Reshaping an antibody against an anti-sigma factor antagonist

The surface this antibody covers is a patchwork of helices, loops and a little strand, lying toward the C-terminal end of an anti-sigma factor antagonist from Chloroflexota. Leucines and other greasy side chains sit there among charged ones. Every structure and binding outcome here is a prediction, with no affinity measurement behind it.

Target: MMNIDVEHPQSGQVVVRPHGRVDADSAQDLKEKLHEIAQTGAEYVVVDLKSVDFIDSSGLSALVSGLKALRKHGGVLNLSQPQTQALTALRLTMLDRVFPIFLSVEEALNEGDLLKP

Starting antibody Fv: VH: EVQLQESGPSLVKPSQTLSLTCSVTGDSNNSGRQSWIRKFPGNKLEYMGYIISSRYLFYHPSLKSRISITRDTSKNQYYLQLNSVTTEDTATYYCARGRLAYWGQGTSVTVSS VL: DIVLTQSPATLSVTPGDSVSLSCRASQSIDNALHWYQQKSHESPRLLIKYAKKLESGIPSRFSGSGSGTDFTLSINSVETEDFGMYFCQQPFMLPYTFGGGTKLEIK

Co-folded model of the target and the binder:
């Protein structure tokens, strides 16, 4: 089972911190966590990739699935602090055009705050 | 409160480089996304691209060969360069921050001989 | 690129009328559609985010609806300050794109 830390900095904000590899063996854990969070009505979700040293197509699919689930409930999903491998994977698949990427969790949340009433 | 102000020449000759500056106040973060958008005569808006840092930027594919977006973190300023301009680059140019929630006043640029 | 088509191009109304403005996307963009107002000599002003969410400080007479490809901005009882241009914009994927606009003008 993949280690995934979850924080709630403020009402409606969630920070999700997966650790290690997000691949065929672990991507389902991330996907299920993101769908659970989406069903709570979270408005601003950040997946912090700082501790992710590898992500493959299964992991990228989990992120896309989580994004779609959040959009259904009016939320957004931002990414922060991808390591070189994850950033390259996002760029090669053009998912960097879909997921906003930030250098810090704070900035990823601040972009979410621009959507608050 | 975030405030943005564009500055630069209002008239540029064809084949020259258009250079604009966006000055940002009320926000000191160094990892924010800064965008450039232009509005052509006839009310057509075009997203030109963004910068966060030299490693995290995007250029509209149609402009990729001519555009450069840069920043100076010490001045909290962002710059647009558009090379080899033609009369079709005549537009009002805006800088924007966030997911296009905060816009500058815009600066009108005419490309003409 | 995702094309956003707005209709009508111009909408002439009397203050107090209720109106609806249309934006159609060339592919599904889920709820990722923003609405902006731009008056003469002003910068765009965000009204509605993610199809339905009213931006802070925007009067409640503005509302948004739709998902997928068809979106609507509604103004209940237009006021004189509402006349101007209205643009839809998709933040679904880069490059972000805008509709061609609807001009709301006094009849």
């Amino acid at each position: 089972m993949m280690n995934i830390d979850v924080e709630h900095p403020q009402s409606g904000q969630v920070v999700v911190r997966p650790h290690g590899r997000v691949d065929a063996d672990s991507a389902q854990d991330l996907k299920e966590k993101l769908h659970e969070i989406a069903q709570t009505g979270a408005e601003y979700v950040v997946v912090d990739l700082k501790s992710v040293d590898f992500i493959d197509s299964s992991g990228l699919s989990a992120l896309v699935s989580g994004l779609k689930a959040l959009r259904k409930h009016g939320g957004v999903l931002n990414l922060s602090q991808p390591q070189t491998q994850a950033l390259t994977a996002l760029r090669l698949t053009m998912l960097d055009r879909v997921f906003p990427i930030f250098l810090s969790v704070e900035e990823a949340l601040n972009e979410g705050d621009l959507l608050k009433p | 409160e975030v405030q943005l102000q564009e500055s630069g020449p209002s008239l540029v000759k064809p084949s020259q480089t258009l250079s604009l500056t966006c000055s940002v106040t009320g926000d000191s973060n160094n990892s924010g996304r800064q965008s450039w958008i232009r509005k052509f005569p006839g009310n057509k808006l075009e997203y030109m691209g963004y910068i966060i840092s030299s490693r995290y930027l995007f250029y509209h594919p149609s402009l990729k060969s001519r555009i450069s977006i840069t920043r100076d973190t010490s001045k909290n300023q962002y710059y647009l360069q558009l090379n080899s301009v033609t009369t079709e680059d005549t537009a009002t140019y805006y800088c924007a921050r966030g997911r296009l929630a905060y816009w500058g006043q815009g600066t009108s640029v005419t490309v003409s001989s | 690129d995702i094309v956003l088509t707005q209709s009508p191009a111009t909408l002439s109304v009397t203050p107090g009328d209720s109106v609806s403005l249309s934006c159609r996307a060339s592919q599904s963009i889920d709820n990722a559609l923003h609405w902006y107002q731009q008056k003469s000599h002003e910068s765009p002003r965000l009204l509605i985010k993610y199809a339905k969410k009213l931006e802070s400080g925007i009067p409640s007479r503005f509302s948004g609806s739709g998902s997928g490809t068809d979106f609507t901005l509604s103004i209940n009882s237009v006021e004189t300050e509402d006349f101007g241009m209205y643009f839809c914009q998709q933040p679904f994927m880069l490059p972000y794109t805008f509709g061609g606009g609807t001009k709301l003008e006094i009849k």

Antibody residues carry HC or LC, for heavy or light chain, and residues without a prefix belong to the target. Numbering runs sequentially along each chain. Each mutant is built on and compared with the template, the best design so far.

1. What does HC S31R do in CDR-H1? The original serine rests against Leu103 and Glu107. Result: Affinity is expected to stay about the same, so the template stands. The arginine only grazes Glu107, and LC Asp30 loses its salt bridge to Arg71. A positive charge near a glutamate does not guarantee an ion pair.

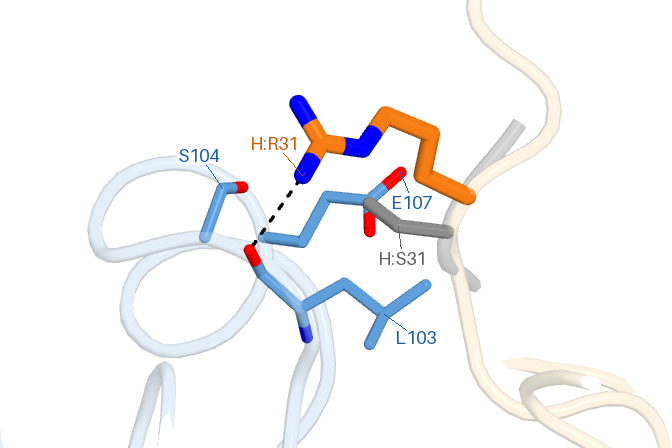
HC S31R near Leu103 and Glu107, with the old side chain in gray, the new one in orange and target residues in blue. Dashes in these pictures mark polar contacts in a single prediction; the discussion ignores those that don't recur across predictions.

2. How do HC R99Q and LC F92V fare together? In CDR-H3, HC Arg99 hydrogen bonds to Asn78 and lies against Glu111. In CDR-L3, LC Phe92 contacts Arg71 and bonds to it through its own backbone. Result: The pair is expected to reduce affinity and is dropped. The glutamine touches Leu115 instead, while the valine keeps the Arg71 contact without the bond. HC Arg33 gains a salt bridge to Glu111, but LC Asp30 loses its bridge to Arg71. A looser hold on Arg71 may be the cost, though neither replacement is isolated.

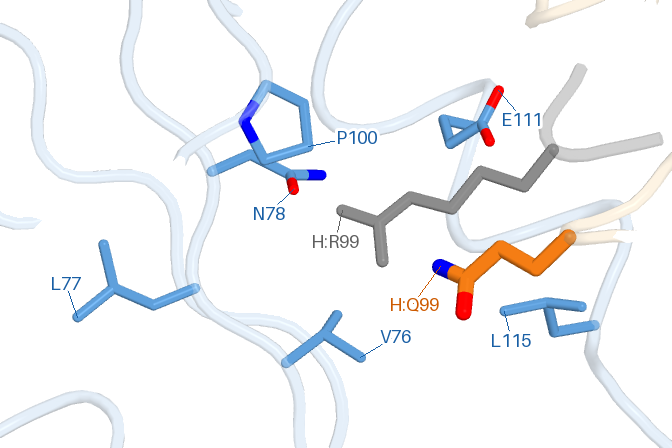
HC R99Q among Asn78, Pro100, Glu111 and Leu115.

3. What about HC S31G with LC A32M? HC Ser31 touches Leu103 and Glu107, while LC Ala32, in CDR-L1, has no lasting target contact. Result: This mutant is expected to enhance affinity and becomes the template. The glycine hardly meets Glu107, whereas the methionine reaches Arg71. Its flexible, nonpolar chain plausibly suits the hydrocarbon stem of an arginine, but the credit belongs to the two replacements jointly.

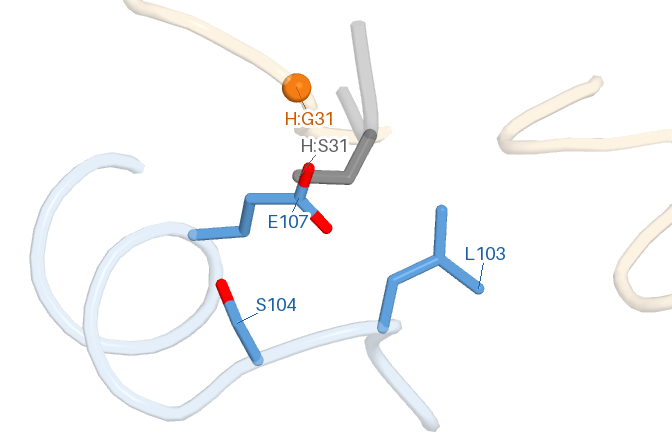
HC S31G beside Leu103, Ser104 and Glu107.

4. How does CDR-H2 respond to HC I52Y? The isoleucine sits against Phe102 and Leu103 in a target loop. Result: The replacement is expected to help, and it is carried forward. Tyrosine keeps both contacts, adds one with Glu107, and hydrogen bonds to Glu107 and the Leu103 backbone. HC Tyr56 loses touch with Pro82, and contacts around Glu111 shift. The likely advantage is a polar tip that can satisfy exposed backbone beside a greasy patch.

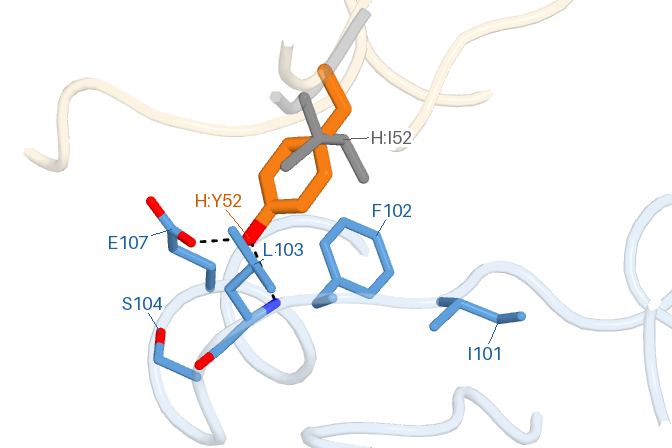
HC I52Y with Phe102, Leu103 and Glu107.

5. What happens with HC Y52S and HC Y56F? HC Tyr52 makes the contacts just described, and its CDR-H2 neighbor HC Tyr56 lies on Leu87, Ile101 and Leu103. Result: Together they are expected to reduce affinity sharply, and both are discarded. The phenylalanine retains all its predecessor's partners and adds Phe102, but the serine merely brushes Ile101. Serine is probably too short to make the tyrosine's bonds, although a cost from HC Y56F cannot be excluded.

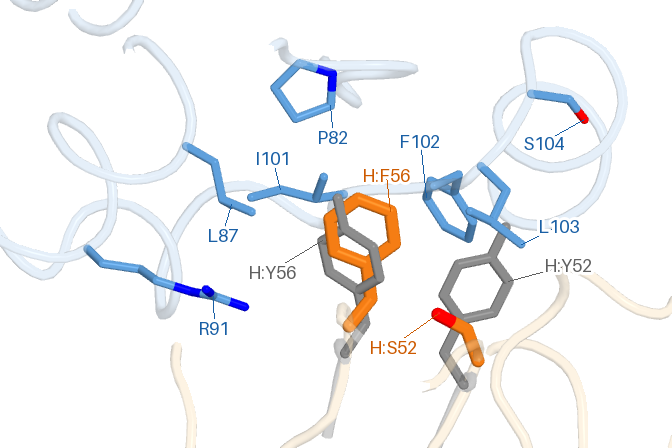
HC Y52S and HC Y56F against Leu87, Ile101, Phe102 and Leu103.

6. Next door, what is the effect of HC S53Q? This serine makes only glancing contact with Leu103. Result: The mutant is expected to hurt binding and is set aside. Glutamine does settle against Leu103 and hydrogen bond to Glu107. However, HC Arg33 loses its salt bridge to Glu111, and the HC Arg55 backbone loses its bond to Arg91. The longer side chain may win local contacts by nudging its neighbors out of place.

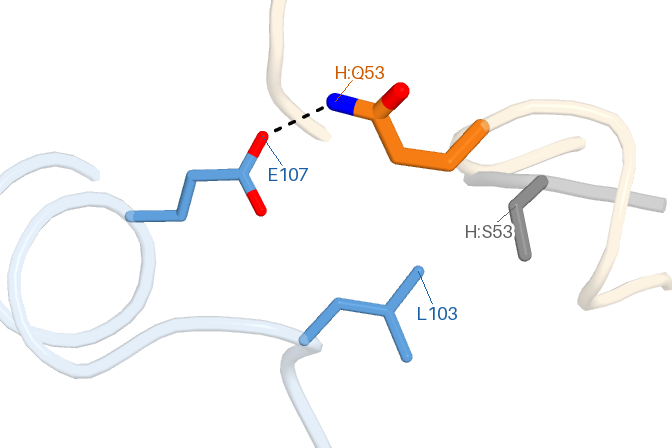
HC S53Q next to Leu103 and Glu107.

7. How does HC R99L compare? In the current template, HC Arg99 bonds to Asn78 and touches Pro100 and Leu115. Result: Little change in affinity is expected, and the arginine stays. Leucine gives up those contacts and just skims Glu111, which HC Arg33 no longer leans on. The arginine's interactions apparently add little net benefit, perhaps because water competes well for them.

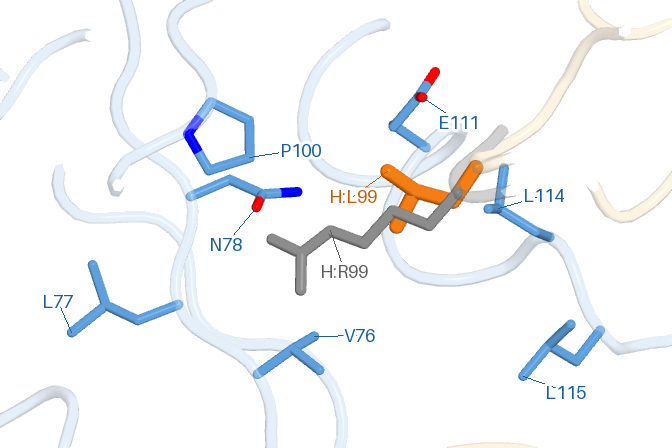
HC R99L amid Asn78, Pro100, Glu111 and Leu115.

8. What comes of HC N30D in CDR-H1? The asparagine is only just within reach of Glu107. Result: The replacement is expected to be roughly neutral and is not kept. Aspartate makes no persistent target contact, and HC Arg33 again eases away from Glu111. This position probably lies too far out for the added charge to matter.

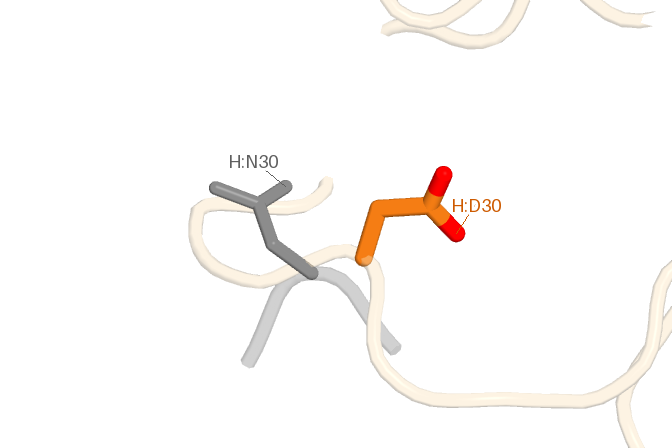
HC N30D, with no target residue close enough to be drawn.

9. And LC N31Q in CDR-L1? The asparagine contacts Arg71 and hydrogen bonds to its backbone. Result: Expected affinity is essentially level with the template, which is retained. Glutamine bonds to the Lys72 backbone instead. LC Asp30 loses salt bridges to Lys68 and Arg71, while LC Lys53 gains one to Glu43 and HC Arg99 trades Leu115 for a bond to the Glu111 backbone. These exchanges seem to cancel out.

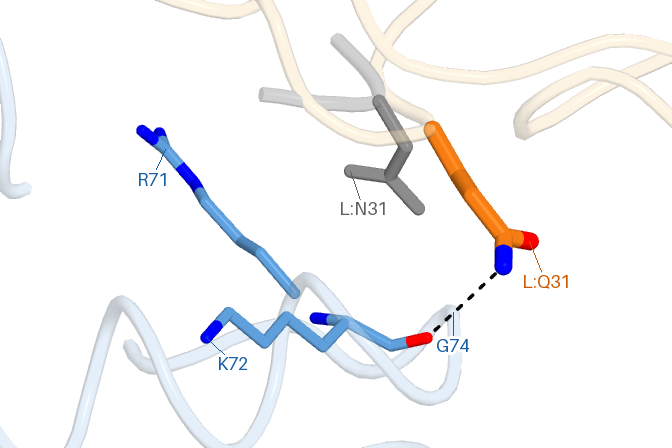
LC N31Q near Arg71, Lys72 and Gly74.

10. What does HC R33Y bring to CDR-H1? The arginine touches Pro100 and holds Glu111 through packing, a salt bridge and a hydrogen bond from its own backbone. Result: Tyrosine is expected to enhance affinity, making this mutant the new template. It lies against Ile101 and Phe102 and bonds to the Ile101 backbone. Elsewhere, the HC Arg99 backbone bonds to Glu111, LC Tyr50 shifts from Leu115 to Pro117, and LC Lys49 releases Leu115. Covering nonpolar surface while bonding to the loop's backbone appears to be worth more than the ion pair.

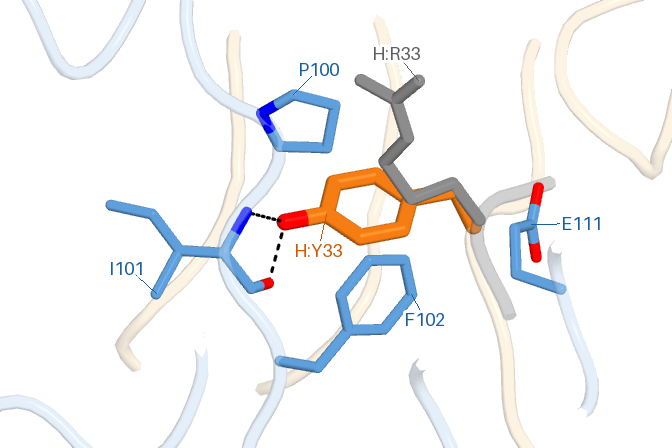
HC R33Y with Pro100, Ile101, Phe102 and Glu111.

11. How does the framework replacement LC K49Y fare? The lysine now runs alongside Lys116 in the target's tail and bonds to its backbone. Result: Here the change is expected to hurt, so lysine remains. Tyrosine touches Leu115 but makes no such bond. Contacts also vanish between HC Asn29 and Asn110, HC Ala101 and Leu115, and LC Tyr50 and Pro117. A rigid ring may hold the tail less well than a flexible hydrogen-bond donor.

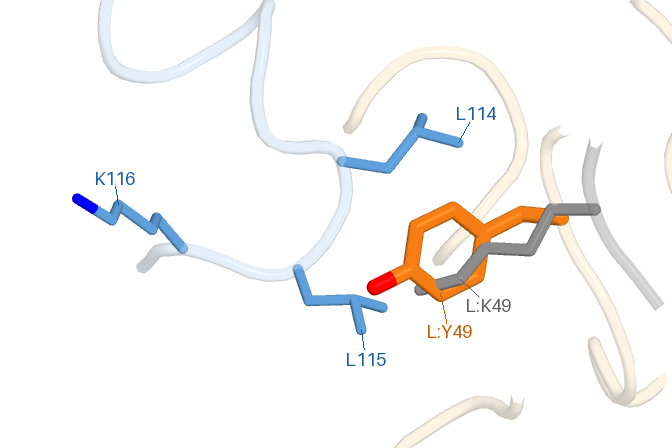
LC K49Y beside Leu114, Leu115 and Lys116.

12. What follows from LC D30E plus LC Y50V? In CDR-L1, LC Asp30 forms salt bridges with Lys68 and Arg71. In CDR-L2, LC Tyr50 rests on Val76 and Pro117. Result: This combination is expected to reduce affinity severely and goes no further. Glutamate keeps only the Arg71 bridge, and valine finds no stable partner. HC Ala101 also parts from Leu115. The missing ring is a reasonable suspect, since the mutant in trial 9 loses both bridges at no predicted cost, but the effects are not separated.

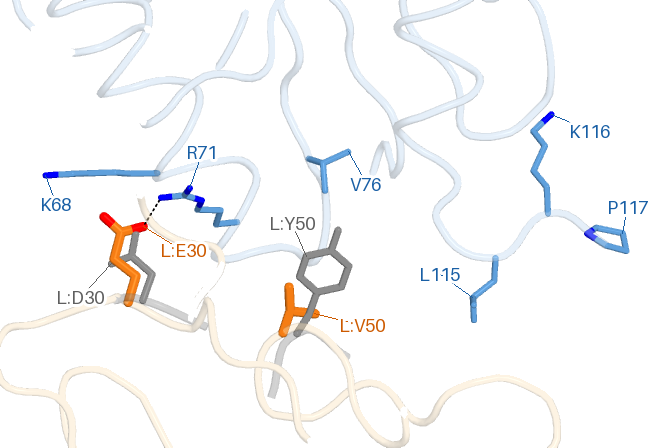
LC D30E and LC Y50V with Lys68, Arg71, Val76 and Pro117.

13. What does HC Y52E do? The tyrosine contacts Phe102, Leu103 and Glu107, bonding to Glu107 and the Leu103 backbone. Result: Affinity is expected to hold about steady, and the template keeps its tyrosine. Glutamate preserves the Phe102 contact and the Leu103 backbone bond, despite placing its negative charge near Glu107. HC Tyr33 shifts toward Pro100 and Glu111, and HC Ser53 gains contact with Leu103. The backbone bond may matter more than the ring, with these shifts perhaps offsetting the repulsion.

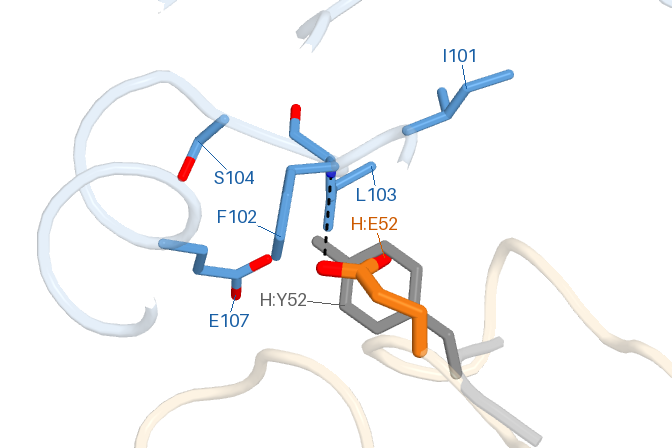
HC Y52E near Phe102, Leu103 and Glu107.

14. How does LC Y50L perform? The template's tyrosine spans Val76 and Pro117. Result: Leucine is expected to reduce affinity and is not adopted. It only brushes Gly74 and Val76. LC Lys49 gains a bond to the Leu115 backbone, while HC Arg99 loses its bond to Glu111. Being hydrophobic is apparently not enough here, and the site seems to need tyrosine's reach.

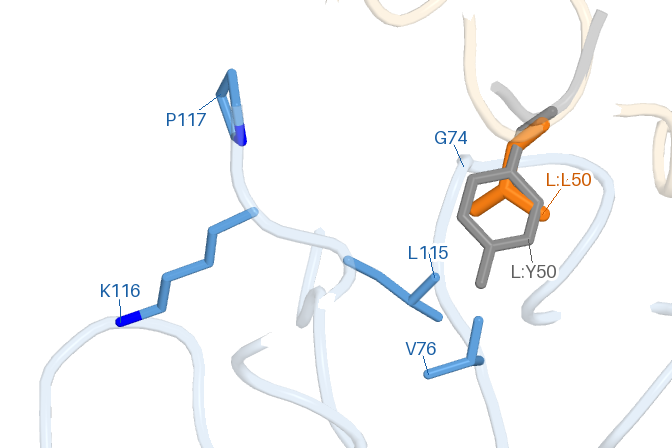
LC Y50L facing Gly74, Val76 and Pro117.

15. What about LC N31F? In this template, the asparagine has only faint contact with Arg71. Result: The replacement is expected to hurt, leaving the template unchanged. Phenylalanine lies on Lys72 and Gly74, but HC Tyr33 loses its packing with Ile101 and HC Arg99 its bond to Glu111. Given that glutamine is tolerated, a bulky nonpolar ring may suit this polar edge poorly or shift the whole antibody.

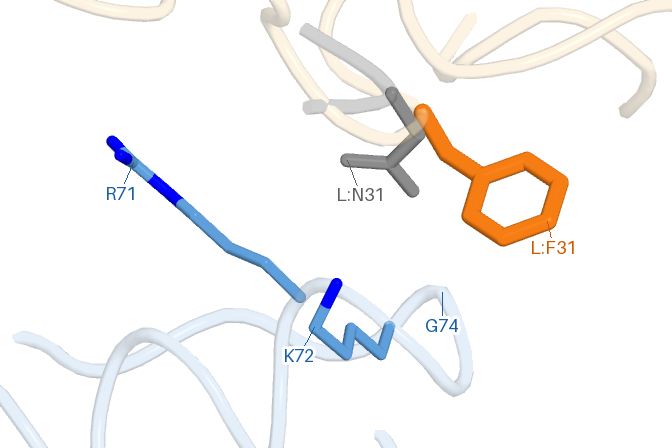
LC N31F alongside Arg71, Lys72 and Gly74.

16. How do HC Y52I and LC Y50F behave together? HC Tyr52 engages Phe102, Leu103 and Glu107, and LC Tyr50 covers Val76 and Pro117. Result: The double mutant is expected to reduce affinity, so both tyrosines stay. Isoleucine touches only Leu103, with no hydrogen bonds, while phenylalanine keeps Val76 and swaps Pro117 for Leu115. Undoing the replacement from trial 4 could explain the decline, leaving the effect of LC Y50F unsettled.

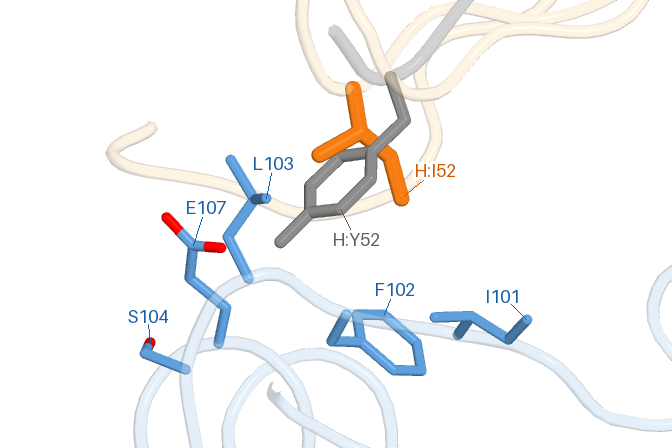
HC Y52I with Phe102, Leu103 and Glu107.

17. What is the effect of HC Y52F? It removes just the hydroxyl from the tyrosine that bonds to Glu107 and the Leu103 backbone. Result: The mutant is expected to reduce affinity greatly and is discarded. The ring still contacts Phe102, Leu103 and Glu107, but both hydrogen bonds disappear, as does HC Tyr33's packing with Ile101. Covering polar groups without bonding to them is probably costly, which fits glutamate faring better than phenylalanine here.

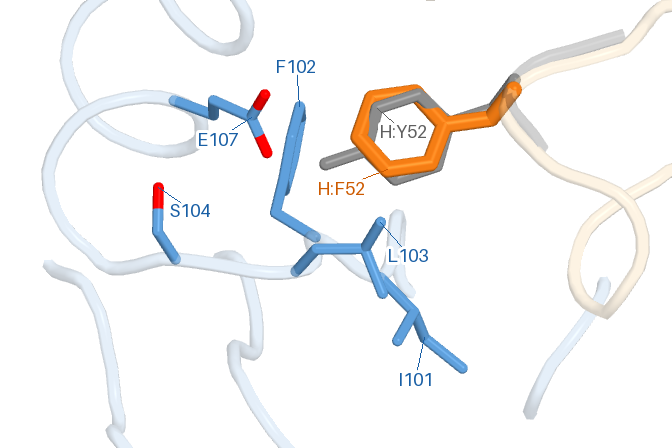
HC Y52F against Phe102, Leu103 and Glu107.

The best design overall is the template from trial 10, carrying HC S31G, HC R33Y, HC I52Y and LC A32M. It is expected to bind far better than the starting antibody, and its interface is modelled with confidence.

Final design: VH: EVQLQESGPSLVKPSQTLSLTCSVTGDSNNGGYQSWIRKFPGNKLEYMGYIYSSRYLFYHPSLKSRISITRDTSKNQYYLQLNSVTTEDTATYYCARGRLAYWGQGTSVTVSS VL: DIVLTQSPATLSVTPGDSVSLSCRASQSIDNMLHWYQQKSHESPRLLIKYAKKLESGIPSRFSGSGSGTDFTLSINSVETEDFGMYFCQQPFMLPYTFGGGTKLEIK

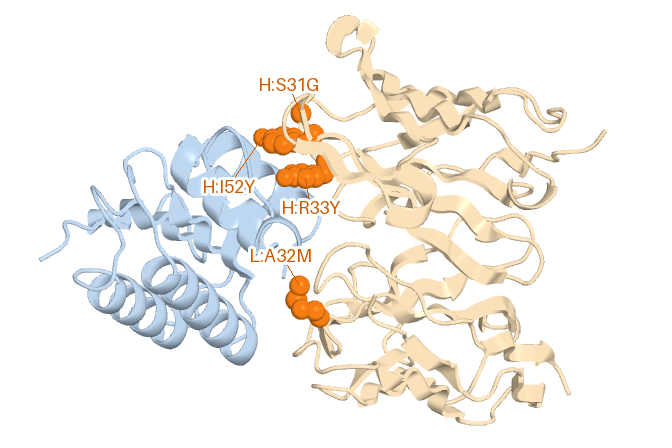
The final complex, with the target in pale blue, the antibody in pale orange and side chains that differ from the start as orange spheres.

So what does this target want? Above all, the predictions favor side chains that cover the loop from Ile101 to Leu103 while hydrogen bonding to its backbone. Tyrosines at HC 33 and HC 52 do both, with HC Tyr56 adding nonpolar contact nearby. Glutamate is tolerated at HC 52, but side chains that cannot make the backbone bond are best avoided.

On the light chain, the predictions favor tyrosine at LC 50 to span Val76 and Pro117, and lysine at LC 49 to bond to the target's tail. LC Asp30, LC Met32 and LC Phe92 surround Arg71, though none is tested alone, and the methionine's predicted benefit is shared with HC Gly31. HC 30 and HC 99 each accept a different side chain with little predicted effect.

The predictions discourage smaller aliphatic residues at LC 50, tyrosine at LC 49, phenylalanine at LC 31 and glutamine at HC 53. The last three all make new contacts while contacts elsewhere disappear, so each replacement is best judged across the whole interface.